Mutations in a minibinder against a DUF5615 domain-containing protein

The target is a DUF5615 domain-containing protein.

Target sequence: MKFLLDENVHHGLFRFLVKSGHDVKLSPMSIKNGMVFELAVREERILISRDADFIDPFLYPPSGHFGIWLLRIHPKDLEAQKRATSRLLKQFSLPEEFKGKVIKILPDEEFEFL

Starting binder: GSEEEDEEEYERLMIEQMKENPEWVRRFYPEELAEFRARRGLGAEAAGEPLSDEEIEALFYYALRVFRARQ

Predicted starting complex, target first:
Amino acid sequence: MKFLLDENVHHGLFRFLVKSGHDVKLSPMSIKNGMVFELAVREERILISRDADFIDPFLYPPSGHFGIWLLRIHPKDLEAQKRATSRLLKQFSLPEEFKGKVIKILPDEEFEFL
Amino acid sequence: GSEEEDEEEYERLMIEQMKENPEWVRRFYPEELAEFRARRGLGAEAAGEPLSDEEIEALFYYALRVFRARQ
Repeated sequence: MKFLLDENVHHGLFRFLVKSGHDVKLSPMSIKNGMVFELAVREERILISRDADFIDPFLYPPSGHFGIWLLRIHPKDLEAQKRATSRLLKQFSLPEEFKGKVIKILPDEEFEFL
Repeated sequence: GSEEEDEEEYERLMIEQMKENPEWVRRFYPEELAEFRARRGLGAEAAGEPLSDEEIEALFYYALRVFRARQ
């Protein structure tokens, strides 16, 4: 999988996803959400963020992106984040399964397609 | 890791990523790049010249200070 991690995502998750064999980039610091989204779209990456603004389909249309994962787990709870993302990737392993989808990643290895 | 160790790791990862993607500097930080070069006595004739790895690292810390000052 290819990911772009927003600035507010725990960098231990970056390392975990890289070690798991994924192609992962960090969003440049201090850029606006529109620029973060544009970068993810241009590079065909799933965007991982904690910012609920990315839910808005008028600003971030489903036809234009490759997936948005919204982390709803405590920002310091790295182990819960690893478990939830691992569970999601075990259940859905193909990029097309995430294309245009917005997913909330929740505590206790739960997730919700919006 | 401590919060200080996590911040140092983030800084290293970002610097390495900027070295791998030097076009991001021009795309996302054009004003900071221009200010950085001006402060080092480099004029407009240096515009477009590639950045060395050492310059990218120095530019990252310069930009970080600027962003914190803007808050």

All structures and binding changes here come from a model's prediction of each variant's interface, not from measurement.

The first mutant, Arg27Leu in the binder's helix 2, is computed to be unfavorable. Arg27 forms a salt bridge with target Glu38 and rests against target Arg42 despite their shared positive charge. With leucine, the binder cannot be placed reliably. A hydrophobic side chain probably suits this charged patch poorly, and the starting design remains the running best.

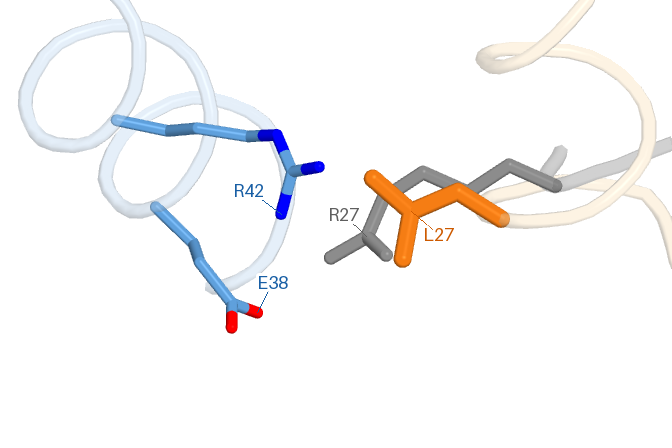
Arg27Leu beside target Glu38 and Arg42, with the old side chain in gray, the new one in orange and target residues in blue. Only one of the repeated predictions is pictured each time, with dashes for its possible hydrogen bonds; the text follows the consensus of the predictions, so the two can differ.

Phe60Trp and Phe67Trp, made together in helix 4, are computed to be unfavorable. Both phenylalanines lie against target Met29, and Phe67 also meets target Ser30. The mutant has no dependable predicted arrangement. The larger rings may crowd this target loop, but neither mutation can be blamed alone.

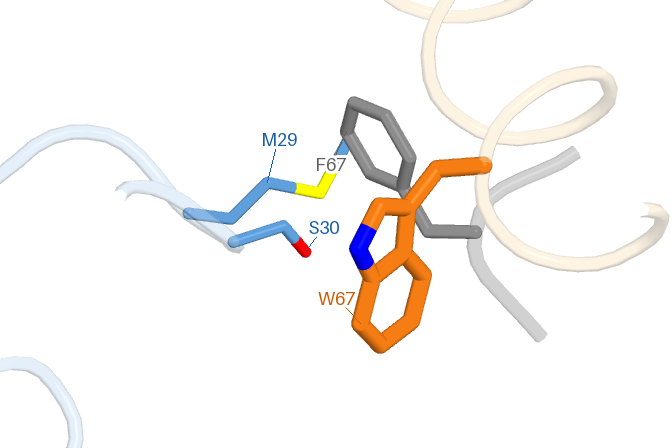
Phe67Trp with target Met29 and Ser30.

In helix 1, Asp6Thr is computed to be neutral. Aspartate and threonine both merely graze target His11, so there is little to lose. Binder Glu5 gains contact with target His10 and His11 without evident benefit, and the mutation is not kept.

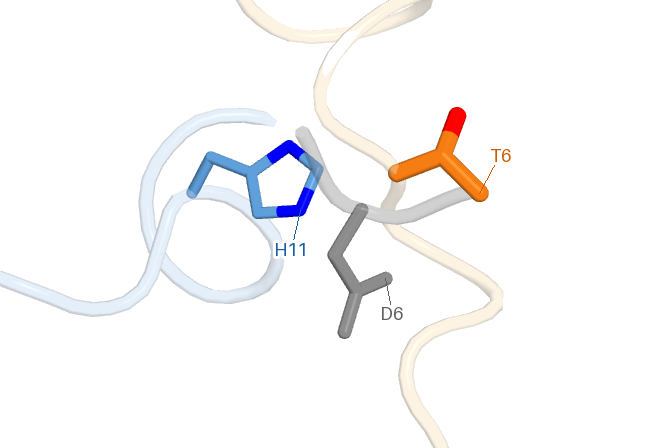
Asp6Thr near target His11.

Gln17Val, further along helix 1, is computed to be strongly unfavorable. Gln17 lies against target Lys25 and Leu26 and hydrogen-bonds to the Leu26 backbone, in a strand. Valine is shorter and its side chain cannot form that bond, which likely explains why the model no longer finds a convincing complex.

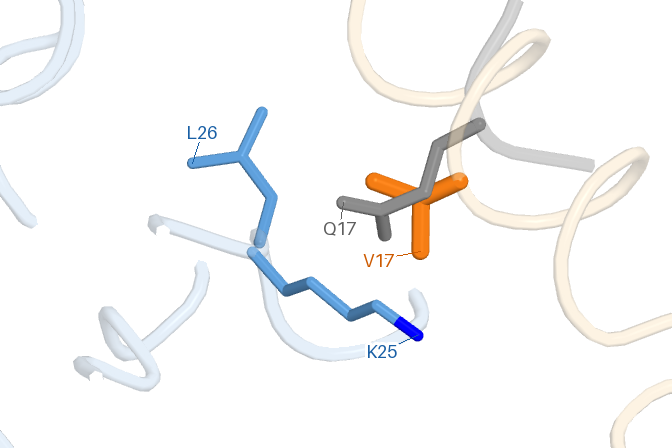
Gln17Val with target Lys25 and Leu26.

Enlarging a ring in helix 2 with Phe28Trp is computed to be unfavorable. Phe28 sits among target Pro28, Ile31, Met35 and Leu39, a hydrophobic cluster well matched to a nonpolar ring. The mutant's placement is uncertain, so it is only an inference that tryptophan is too bulky for the space.

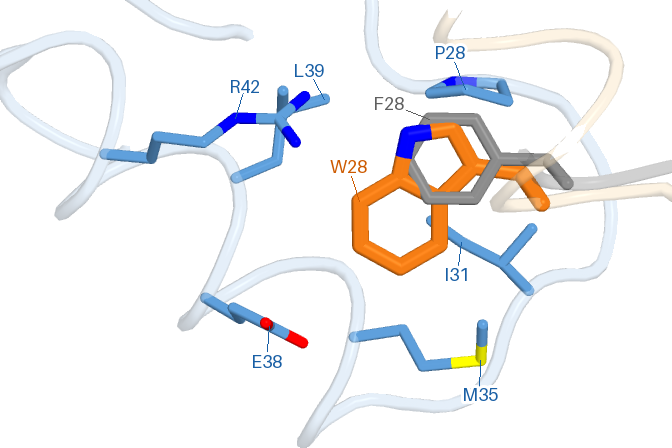
Phe28Trp among target Pro28, Ile31, Met35, Glu38, Leu39 and Arg42.

The helix 1 mutation Glu9Ile is computed to make no real difference. Glutamate's salt bridge with target Arg15 gives way to a glancing contact from isoleucine. That bridge may be worth little, as is common where water competes for both charges.

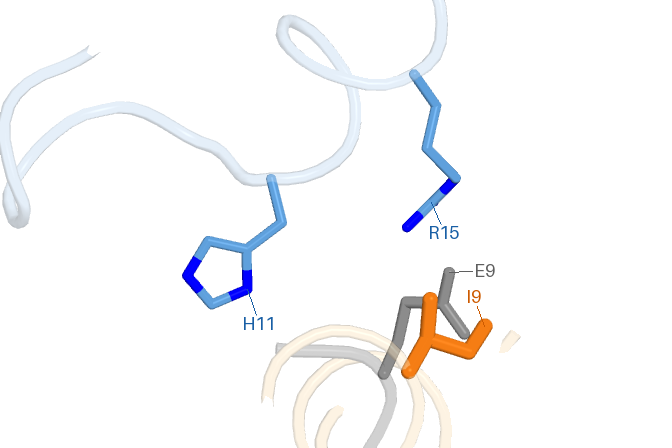
Glu9Ile near target His11 and Arg15.

Glu9Asp, which keeps the charge on a shorter side chain, is computed to be neutral too. Aspartate only brushes target Arg15. Two different replacements have now given up the salt bridge at no apparent cost, suggesting that it is dispensable in this design. Neither is carried forward.

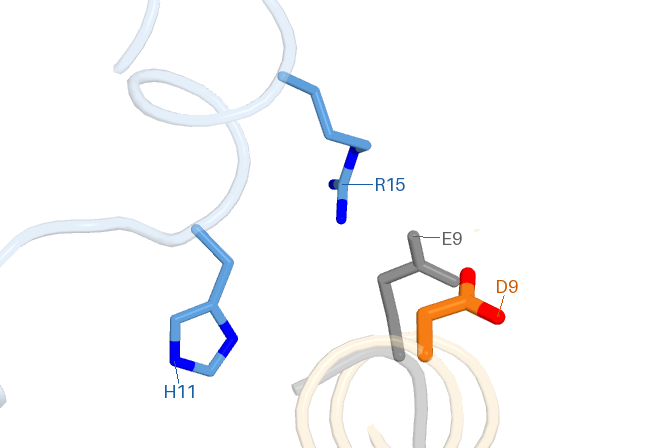
Glu9Asp near target His11 and Arg15.

For Tyr29Val, in the loop after the binder's helix 2, the effect is computed to be strongly unfavorable. Tyr29 leans on target Pro28 and hydrogen-bonds to the backbone of target Met29. The mutant yields no trustworthy binding position, plausibly because valine offers neither a ring for the proline nor a hydroxyl for the backbone.

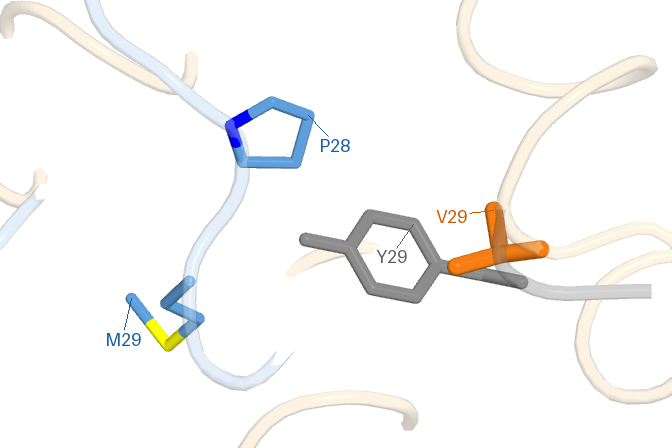
Tyr29Val with target Pro28 and Met29.

Combining Asp6Tyr in helix 1 with Phe60Val in helix 4 is computed to be neutral. Where aspartate hardly reached target His11, tyrosine lies against target His10 and His11, and the residue makes backbone-involving hydrogen bonds with the latter. Binder Tyr10 and Met14 also gain contact with target Met29, and binder Met18 with target Pro28. However, Val60 keeps little of phenylalanine's contact with target Met29, and binder Phe67 leaves target Met29 and Ser30. Gains and losses may cancel, and the pair is not kept.

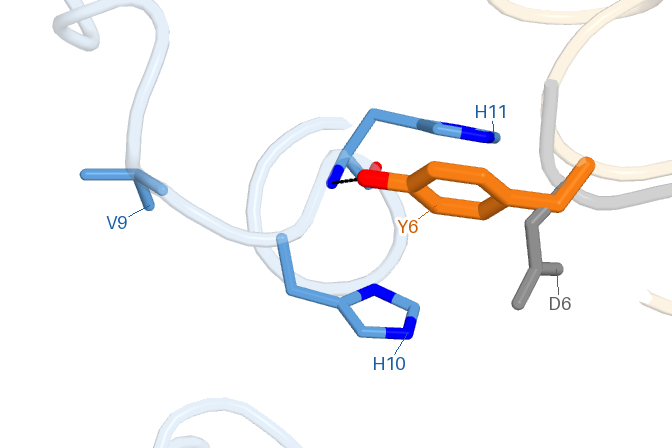
Asp6Tyr with target Val9, His10 and His11.

Asn21Trp, in the loop after helix 1, is computed to leave binding about the same. Asparagine's hydrogen bond to target Lys25 is exchanged for packing against target Pro28, Leu39 and Glu43. Among other shifts, binder Glu20 gains a salt bridge with target Lys25, while binder Trp24 loses target Lys25 and Pro28. The new ring seems to redistribute contact more than add to it.

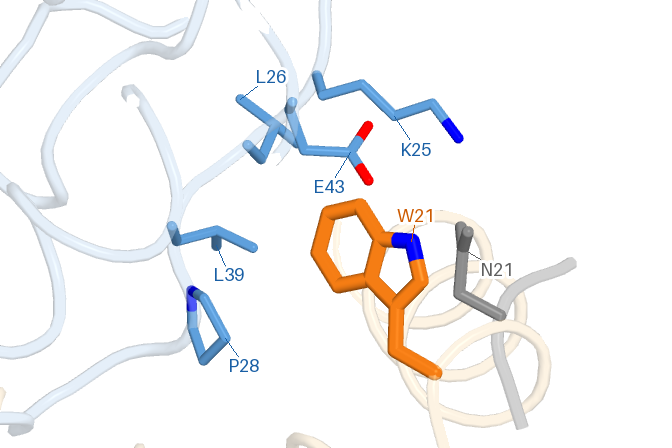
Asn21Trp among target Lys25, Leu26, Pro28, Leu39 and Glu43.

Back in the loop after helix 2, Tyr29Leu is computed to be unfavorable, though less so than valine. Again the complex is too uncertain to read. The longer leucine might preserve some of tyrosine's packing against target Pro28, but it too lacks a group to bond with the target Met29 backbone.

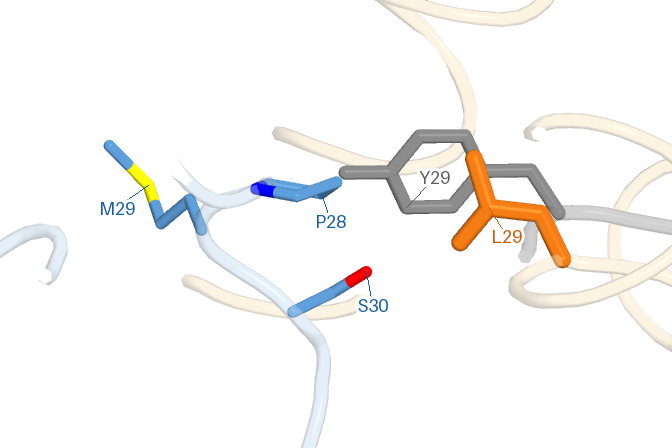
Tyr29Leu with target Pro28, Met29 and Ser30.

Trp24Leu in helix 2 is computed to be unfavorable. The broad tryptophan ring spans target Lys25, Pro28 and Leu39, and without it the model cannot settle on a binding position. Leucine is probably too small to cover the same surface.

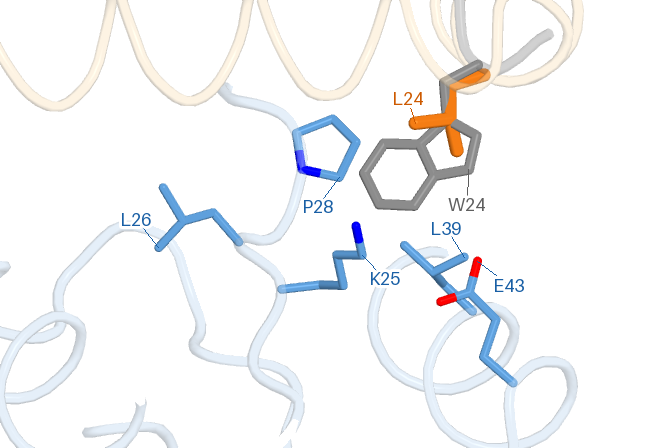
Trp24Leu among target Lys25, Leu26, Pro28, Leu39 and Glu43.

Lengthening an acidic side chain in helix 1 with Asp6Glu is computed to be neutral. Glutamate, like aspartate, only skims target His11, as might be expected at a tolerant edge of the interface. The starting design is still the running best.

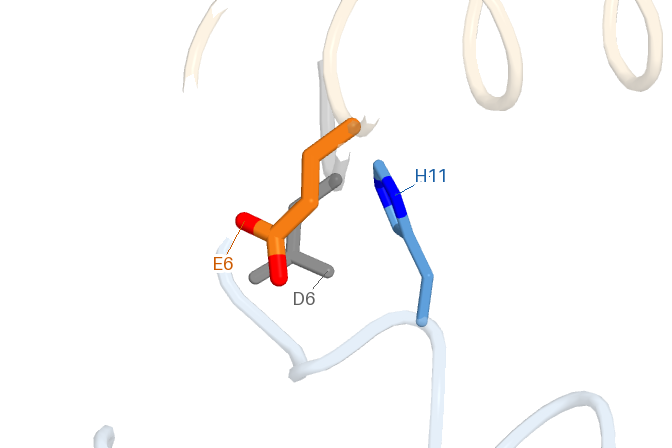
Asp6Glu near target His11.

Leu64Arg in helix 4 is computed to be favorable and becomes the running best. Arginine lies against target Met29 as leucine did, and the only other change is that binder Leu13 loses contact with target Leu26. Arginine's long stem can pack while its charged tip stays in water, but the contacts do not explain the gain.

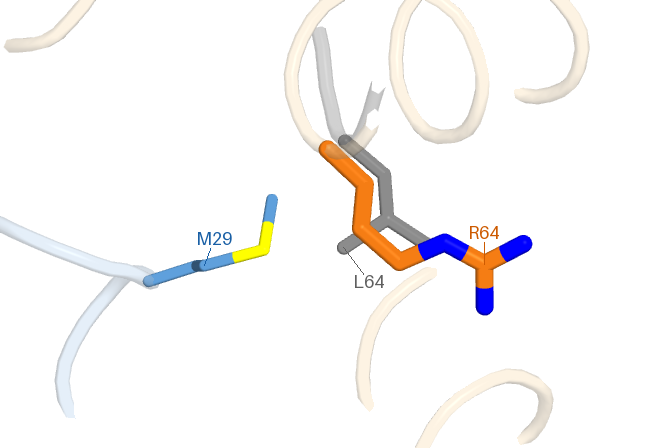
Leu64Arg beside target Met29.

Added to that design, the loop mutation Asn21His is computed to be favorable and is carried forward. Histidine gives up asparagine's hydrogen bond and scarcely meets target Lys25, while binder Trp24 trades target Pro28 for target Glu43. That bond appears unnecessary. The shift at Trp24 may help, though the cause is unclear.

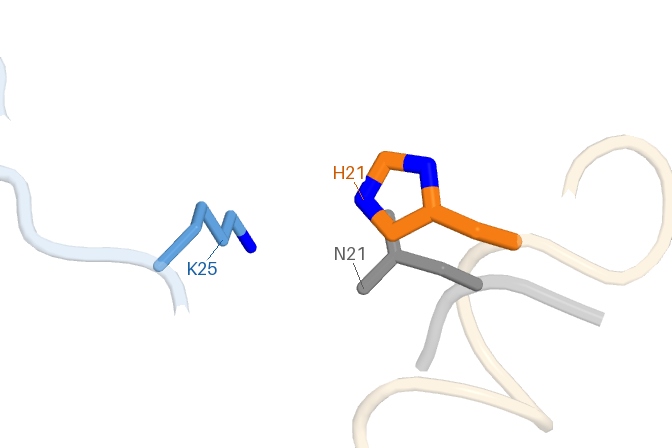
Asn21His beside target Lys25.

With Arg64 and His21 in place, Leu13Val in helix 1 is computed to be favorable and joins the running best. Leucine here contacts only target Phe14, whereas valine meets both Phe14 and Leu26. Binder Glu9 gains packing and a hydrogen bond with target His11, and binder Tyr10 reaches target Met29. The smaller side chain may let the helix sit closer, although binder Phe67 loses its packing against target Ser30.

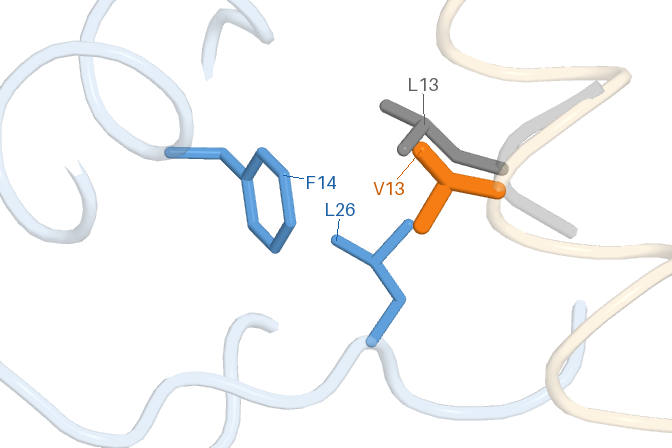
Leu13Val with target Phe14 and Leu26.

Removing a hydroxyl in helix 1 with Tyr10Phe is computed to be unfavorable, so tyrosine stays. Both rings touch target His11, Leu26 and Met29. Elsewhere, binder Glu9 loses its hold on target His11, binder Glu7 hydrogen-bonds to it instead, and binder Phe60 leaves target Met29. The hydroxyl may help position the helix, but the ring's own contacts do not show how.

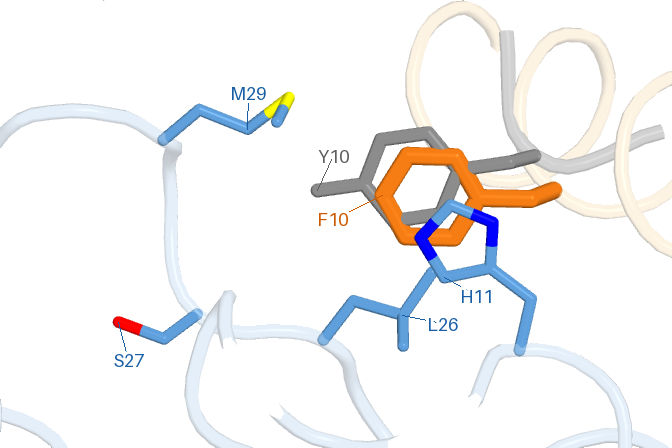
Tyr10Phe among target His11, Leu26, Ser27 and Met29.

Together, Arg27Glu in helix 2 and Val66Leu in helix 4 are computed to be favorable, and both are kept. In the running best, Arg27 touches target Met35 and pairs with target Glu38, close to the like-charged target Arg42. Glutamate drops the Met35 contact and reverses the pairing, bridging to Arg42 while sitting near Glu38. Leu66 rests against target Ser30, as valine did. Arg42 may be the better partner, or leucine the better fit, but the two effects cannot be separated.

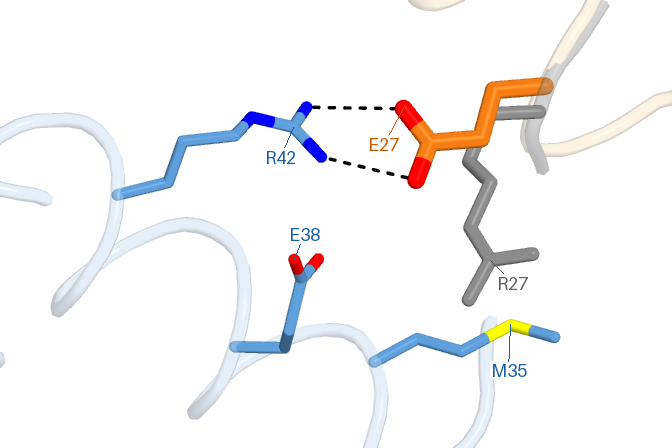
Arg27Glu with target Met35, Glu38 and Arg42.

The overall best design carries Leu13Val, Asn21His, Arg27Glu, Leu64Arg and Val66Leu, and is computed to be far more favorable than the start.

Final binder: GSEEEDEEEYERVMIEQMKEHPEWVREFYPEELAEFRARRGLGAEAAGEPLSDEEIEALFYYARRLFRARQ

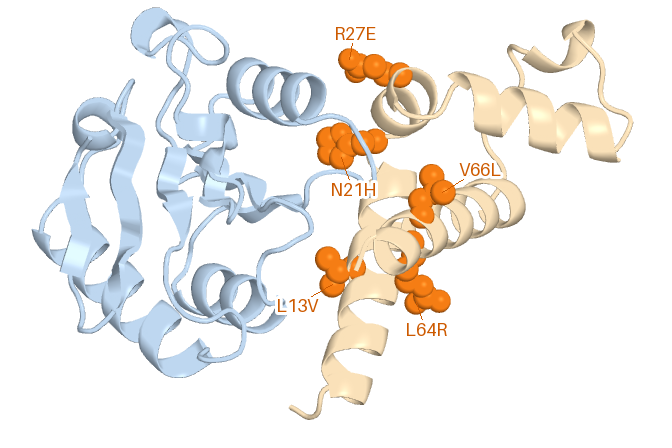
The final complex, with the target in pale blue, the binder in pale orange and the side chains that differ from the start as orange spheres.

The predictions favor a binder that grips the target from Lys25 to Ile31 and covers the hydrophobic surface beside that stretch. Binder Gln17 and Tyr29 appear to matter most, each combining packing with a hydrogen bond to the target backbone. Binder Trp24 supplies a broad ring against target Lys25 and Leu39, and Phe28 fits the cluster around target Ile31 and Met35. In helix 1, the predictions prefer tyrosine to phenylalanine at position 10, and the smaller valine to leucine at 13.

Around this core, they favor histidine at binder position 21, arginine at 64, and a charged residue at 27 that can pair with target Glu38 or Arg42, with glutamate supported only alongside Leu66. Binder positions 6 and 9 tolerate the replacements tried in the starting design. The changes predicted to be worth avoiding are aliphatic side chains in place of the binder's Gln17, Trp24, Tyr29 or the charge at 27, and tryptophan at 28 or at 60 and 67 together.